The target is ribosome-binding factor A from an Armatimonadota bacterium: MTRRQERVSELIRSVMSDILLREARDPRFGFLTVTEVKISADLRDATIFVSVLGEHEQAEDALRALKGATGYIRCELAKRAGLRVVPVLNFRLDPSAEHSARVLELLEKIRREEQTESATSGSGSESSETAE

The starting design is an 88-residue minibinder: QKEEEFNKLISLQSKKLYKILSYFAEKGLISEKLVEEAPDFSKVSLEEAKKDLSFYRKILEQLKKVGGKEANKGYEIIGQFLLKLLNQ

A model of the two together, with the target as the first chain:
Amino acid sequence: MTRRQERVSELIRSVMSDILLREARDPRFGFLTVTEVKISADLRDATIFVSVLGEHEQAEDALRALKGATGYIRCELAKRAGLRVVPVLNFRLDPSAEHSARVLELLEKIRREEQTESATSGSGSESSETAE
Amino acid sequence: QKEEEFNKLISLQSKKLYKILSYFAEKGLISEKLVEEAPDFSKVSLEEAKKDLSFYRKILEQLKKVGGKEANKGYEIIGQFLLKLLNQ
């Protein structure tokens, strides 16, 4: 995948995540997140992978709702991403049961910050105190 | 701009987040005790959200420990929300 494709994919993923967060009140979408965006080489087609909590039927209902809202979503994407040509959106359920590298890295960052905070603040909870 | 949009997103997510945590506990993916420790998600600043990182870590670790299809979906949903919360 080219550098331009990577940049556009990440931009679309970020904007899609924002759009779907705002639609969080819509019960038709259920509990979902965008896990990955793949864009074609000509930047005309984007496949949006989503993960949906619940049984397969709930996931299919969420997918149907996303497909029914494609026009709205493309309009919001055009506004927020500043794309001259908005790709055709293809929504797919993410079949993966694996933990993404981005979330794993985030967990490690949080653990490191907790260790640094504990060492600096002197354990903060029930342990002995330190000056730093 | 960015902070204002972040605060808006957090406000919209607070009810949904409580529902998601209840769902996790119902399915045995996290303990009910952890749900009771949930912070006030209606707070809308990045600084307040950073104070809750330990809570989010506990959720992610329990989901990872349980494993399986639903737990992994929950892990990704919470993880991706947390990545957005931290502007990543």
């Amino acid at each position: 995948m080219t550098r331009r494709q990577e940049r556009v994919s990440e931009l679309i993923r970020s904007v899609m995540s924002d759009i779907l967060l705002r639609e969080a009140r819509d019960p038709r979408f259920g509990f979902l997140t965008v896990t990955e965006v793949k864009i074609s080489a000509d930047l005309r087609d984007a496949t949006i992978f989503v993960s949906v909590l619940g049984e397969h039927e709930q996931a299919e209902d969420a997918l149907r709702a996303l497909k029914g809202a494609t026009g709205y979503i493309r309009c919001e994407l055009a506004k927020r991403a500043g794309l001259r040509v908005v790709p055709v959106l293809n929504f797919r359920l993410d079949p993966s049961a694996e933990h993404s590298a981005r979330v794993l890295e985030l967990l490690e960052k949080i653990r490191r910050e907790e260790q640094t905070e504990s060492a600096t603040s002197g354990s903060g909870s029930e342990s002995s105190e330190t000056a730093e | 701009q960015k902070e204002e949009e972040f605060n808006k997103l957090i406000s919209l997510q607070s009810k949904k987040l409580y529902k998601i945590l209840s769902y996790f506990a119902e399915k045995g993916l996290i303990s009910e005790k952890l749900v009771e420790e949930a912070p006030d998600f209606s707070k809308v600043s990045l600084e307040e959200a950073k104070k809750d990182l330990s809570f989010y870590r506990k959720i992610l670790e329990q989901l990872k420990k349980v494993g399986g299809k639903e737990a992994n979906k929950g892990y990704e949903i919470i993880g991706q929300f947390l990545l957005k919360l931290l502007n990543q």

The site spans the target's helix around D18 and L21, the loop at G30 and F31, the strands around T33 and V52, and the stretch from A97 to E114, a loop running into a helix. The binder meets it with helices 1, 4 and 5. All structures and effects on binding here are a model's predictions, and none is measured. Each round is compared with the parent, the best design up to that point.

Round 1. With L83E, the binder is predicted to hold the target about as firmly as before. L83, on helix 5, packs against the target's R102 and L106. Glutamate keeps L106 and forms salt bridges with the target's R13 and R102, while the binder's K16 loses its hydrogen bond to the target's G30 backbone. Gains and losses may cancel, and the parent stays.

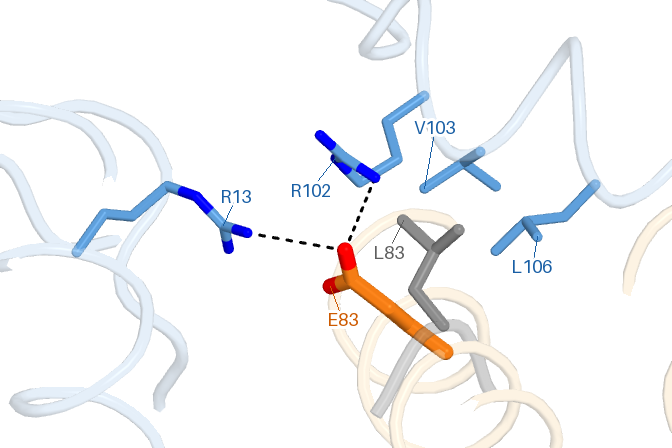
L83E with the old side chain in gray, the new one in orange, and the target's R13, R102, V103 and L106 in blue. Only one of the repeated predictions is pictured each time, with dashes for its possible hydrogen bonds; some don't hold up in repeat predictions, and the text doesn't count them.

Round 2. For F81L, the prediction is a large loss of affinity. F81, on helix 5, has no steady contact with the target, yet the variant cannot be placed with confidence. Interface contacts do not explain this; the ring may support the binder's own fold. F81 stays.

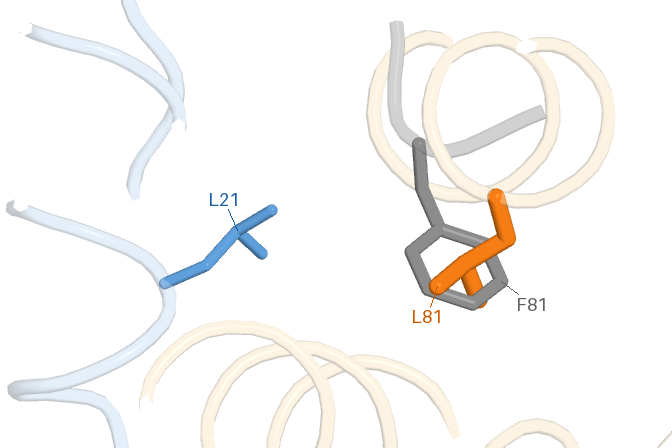
F81L laid onto the parent's pose, with the target's L21.

Round 3. Here K84F raises predicted binding. The helix 5 lysine gives up a salt bridge with the target's D18, and phenylalanine packs on the target's L21. Covering that leucine is probably worth more than an exposed charge pair. K84F joins the parent.

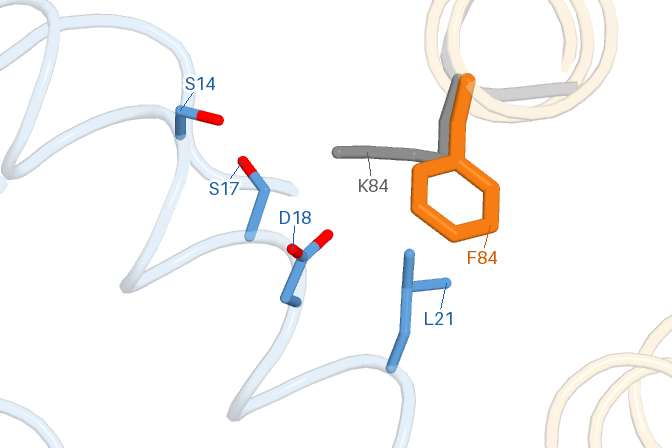
K84F with the target's S14, S17, D18 and L21.

Round 4. The E76H variant is expected to bind far less tightly than the parent. E76, on helix 5, rests against the target's H99 and S100 and hydrogen-bonds to both the backbone and side chain of S100. Histidine yields no reliable pose, suggesting that the carboxylate helps anchor the binder. The mutation is dropped.

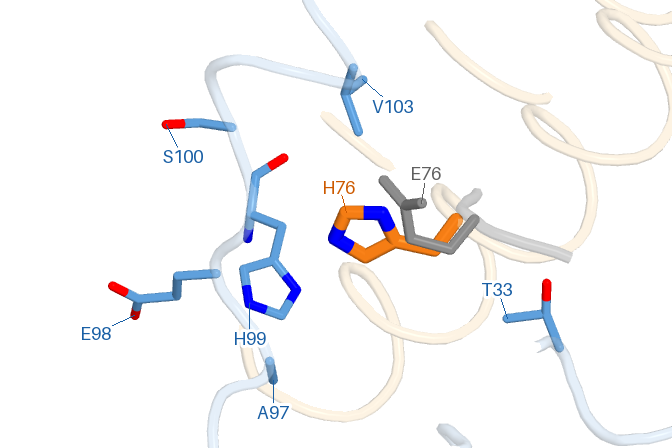
E76H with the target's T33, H99, S100 and V103.

Round 5. With I77Y, the modelled binder holds the target more firmly. I77, on helix 5, lies against the target's F31, L32, T33 and L53, and tyrosine keeps all but T33. The binder's Q80 gains a hydrogen bond to the target's V34 backbone, while its Y23 stops packing on the target's L53. The ring may suit this hydrophobic patch, or help by repositioning Q80. I77Y is carried forward.

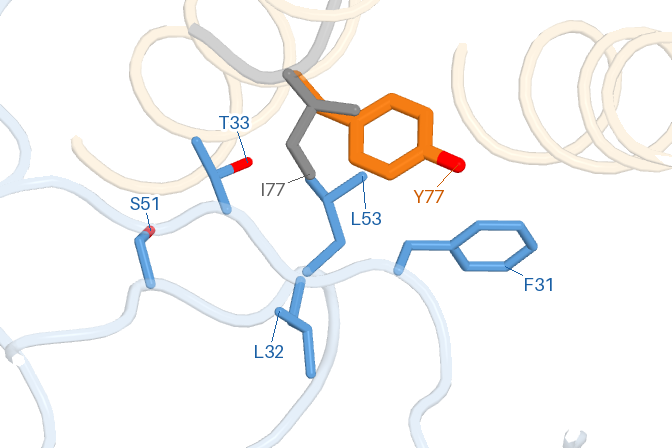
I77Y with the target's F31, L32, T33 and L53.

Round 6. K73A brings a predicted loss of affinity. K73, on helix 5, packs on the target's V52 and L53 and hydrogen-bonds to the backbone at V52 and G54. Alanine only grazes the area, and the binder's Y77 loses the target's L32 and L53. Lysine's length and amino group both seem useful, so it stays.

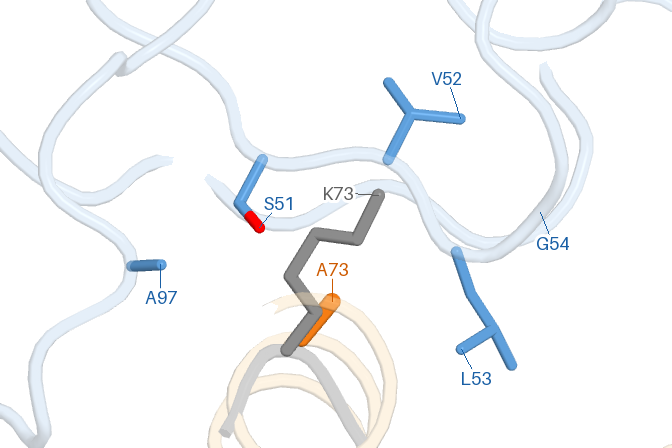
K73A with the target's S51, V52, L53 and G54.

Round 7. Here E76Y sharply lowers computed binding. Tyrosine loses the hydrogen bonds to the target's S100 and packs instead on T33, T35, R102, V103 and L106. The pose shifts, and helix 4 loses packing between the binder's L53 and R57 and the target's L107 and I110. The new packing apparently cannot replace the polar anchor, and E76 remains.

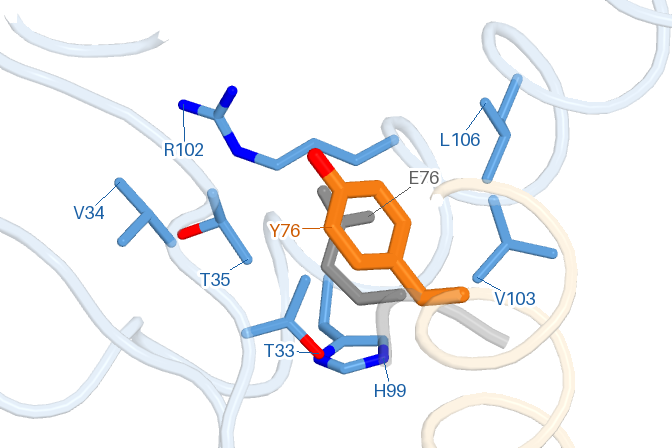
E76Y with the target's T33, T35, R102, V103 and L106.

Round 8. The Q13N variant is predicted to bind about as tightly as the parent. Q13, on helix 1, packs on the target's L21, whereas the shorter asparagine only brushes L21 and A24. That packing seems to contribute little. The parent is unchanged.

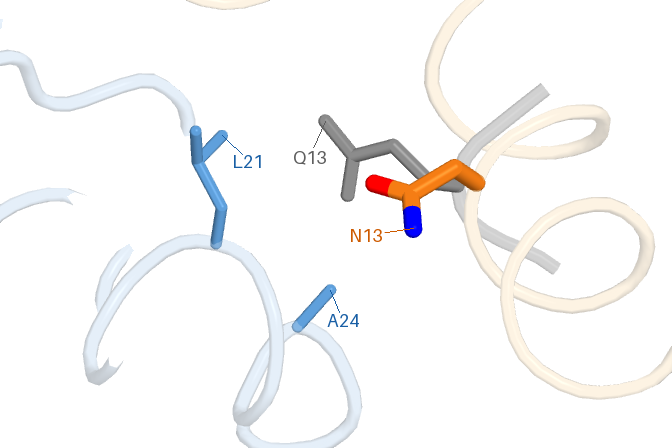
Q13N with the target's L21 and A24.

Round 9. With E76V, the binder is expected to hold the target less firmly. Valine packs on the target's T33, R102 and L106 but cannot hydrogen-bond to S100 through its side chain. The binder's N72 picks up a bond to S100, yet the pose shifts and helix 4 loses the same packing as with tyrosine. Bulk alone is therefore unlikely to be the problem, and glutamate stays.

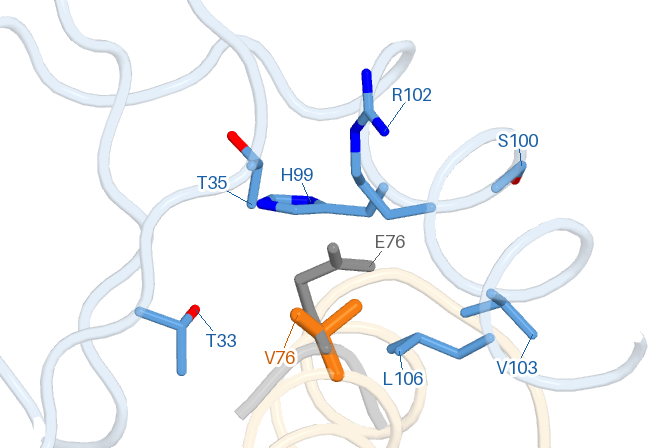
E76V with the target's T33, S100, R102 and L106.

Round 10. For K16Y, the model predicts a loss of affinity. K16, on helix 1, packs on the target's A24 and F31 and hydrogen-bonds to the G30 backbone. Tyrosine keeps the packing and adds the target's R25, but bonds to the R25 backbone instead. The binder's K69 and E76 also lose packing on the target's A97 and S100. The ring may seat the binder less well, and it is not kept.

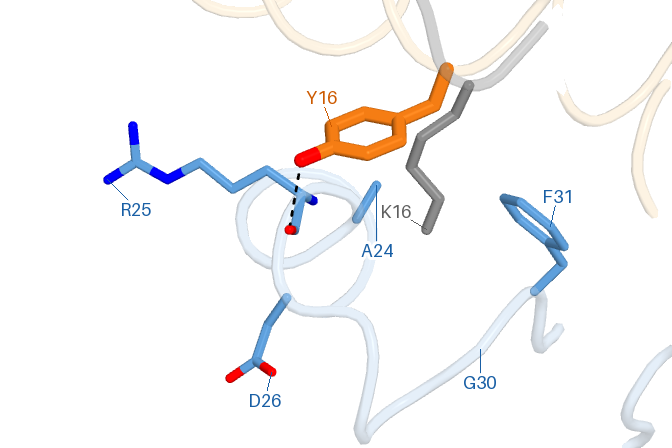
K16Y with the target's A24, R25, G30 and F31.

Round 11. Here L12F raises modelled binding. In the parent, this helix 1 leucine hardly reaches the target's R25. Phenylalanine packs against it, plausibly because a flat ring sits well along an arginine. The target's L53 also gains contact with the binder's Y23 and E70 while losing Y77. L12F joins the parent.

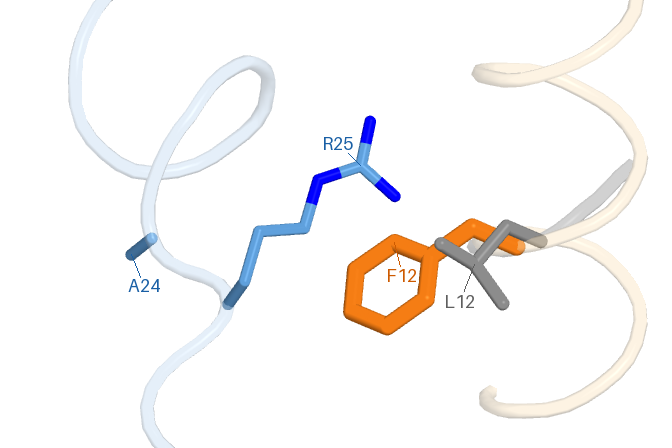
L12F with the target's A24 and R25.

Round 12. The binder's L53F variant is computed to bind about as tightly as the parent. This helix 4 leucine packs on the target's I110, which phenylalanine only skims, while the binder's S54 gains a hydrogen bond to the target's E114. The trade appears even, and leucine stays.

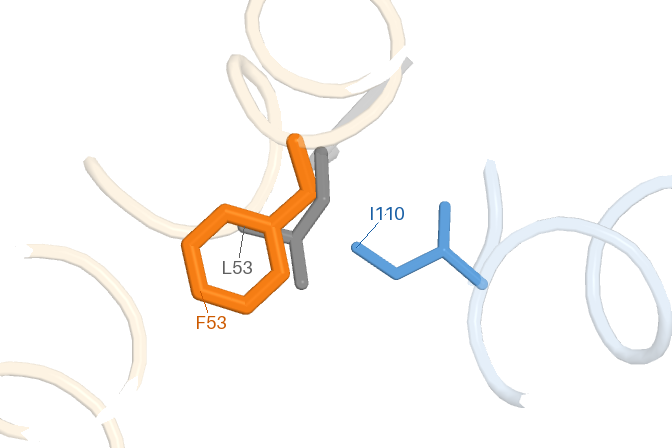
The binder's L53F with the target's I110.

Round 13. With K73A, now on the parent carrying L12F, the predicted hold on the target is again weaker. Alanine packs on the target's L53 but cannot make lysine's backbone bonds to V52 and G54. The binder's Y23 and E70 lose their bonds to G54 too, which suggests that K73 steadies a wider network. It is retained.

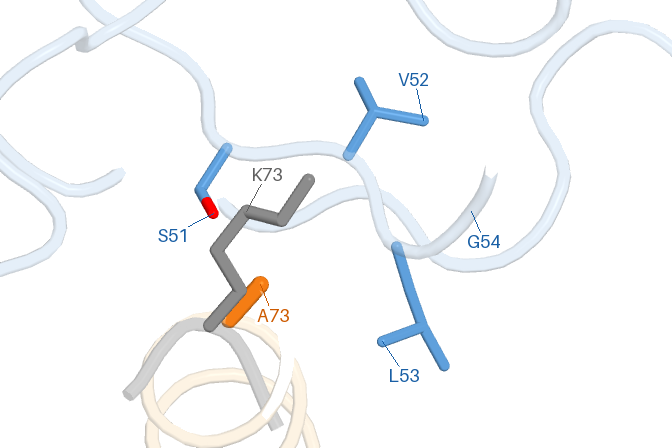
K73A with the target's S51, V52, L53 and G54.

Round 14. K16Q gives a predicted loss of affinity. Glutamine still packs on the target's F31 but, like tyrosine, misses the G30 backbone. Lysine's reach and charge probably suit that loop, although round 1 loses the same bond at no net cost. K16 stays.

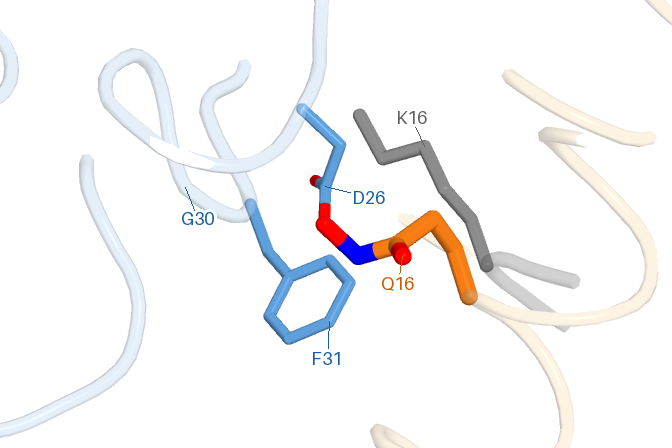
K16Q with the target's D26, G30 and F31.

Round 15. Here L83E raises predicted binding. Glutamate again forms salt bridges with the target's R13 and R102, this time giving up L106 and sitting near the like charge of the target's E10. The binder's Q80 gains packing on the target's S17 and L21, and Y77 gains a backbone hydrogen bond to T33, though Y23 loses its bond to the target's G54. The difference from round 1 presumably reflects the parent, which now carries L12F+I77Y+K84F, but no variant shows which of these matters. L83E is kept.

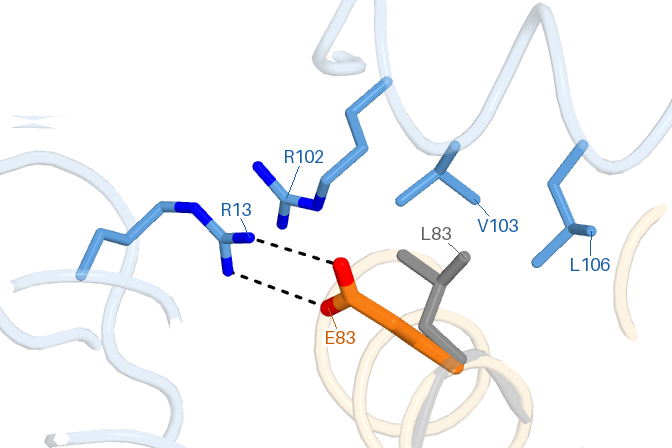
L83E with the target's R13, R102, V103 and L106.

Round 16. The E76H variant of this parent is expected to bind less tightly. E76 now has a salt bridge with the target's R102 as well as its bonds to S100. Histidine trades these for packing on the target's T33 and T35 and a bond to the E98 backbone, and the binder's L53 loses the target's I110. Once more the carboxylate looks hard to replace, and it stays.

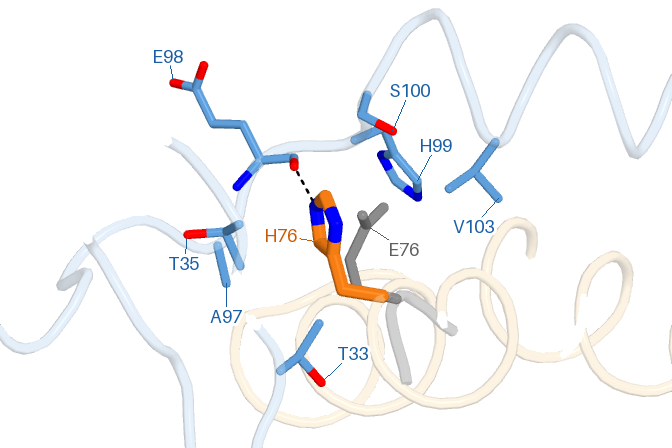
E76H with the target's T33, T35, E98 and S100.

The best design is L12F+I77Y+L83E+K84F, with a confidently modelled interface and far better predicted binding than the start: QKEEEFNKLISFQSKKLYKILSYFAEKGLISEKLVEEAPDFSKVSLEEAKKDLSFYRKILEQLKKVGGKEANKGYEYIGQFLEFLLNQ

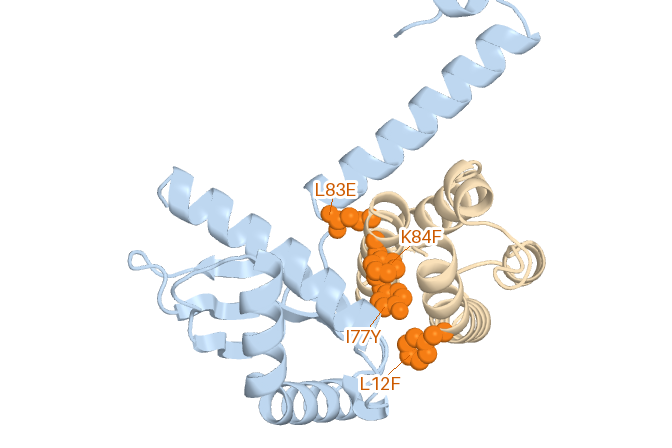
The final complex, with the target in pale blue, the binder in pale orange and the mutated side chains as orange spheres.

The predictions favor a binder held by polar anchors, mostly on helix 5. They favor glutamate at binder position 76 for the target's S100 and R102, lysine at 73 for the backbone around V52, and lysine at 16 for the G30 loop. Glutamate at 83, facing R13 and R102, helps only in the later background.

Aromatic side chains are favored at binder position 77, against the target's F31 and L32, and at 84, against L21. Phenylalanine is also favored at 12, although its contact with R25 does not persist in the final model. Helix 4 covers the target's L107 and I110 and pairs the binder's R57 and E61 with the target's E114 and R111, though those salt bridges are not tested directly. Binder positions 13 and 53 tolerate the mutations tried.

The predictions argue against trading E76 or K16 for extra packing, trimming K73, or assuming that a residue such as F81 is free to change because it makes no steady contact with the target.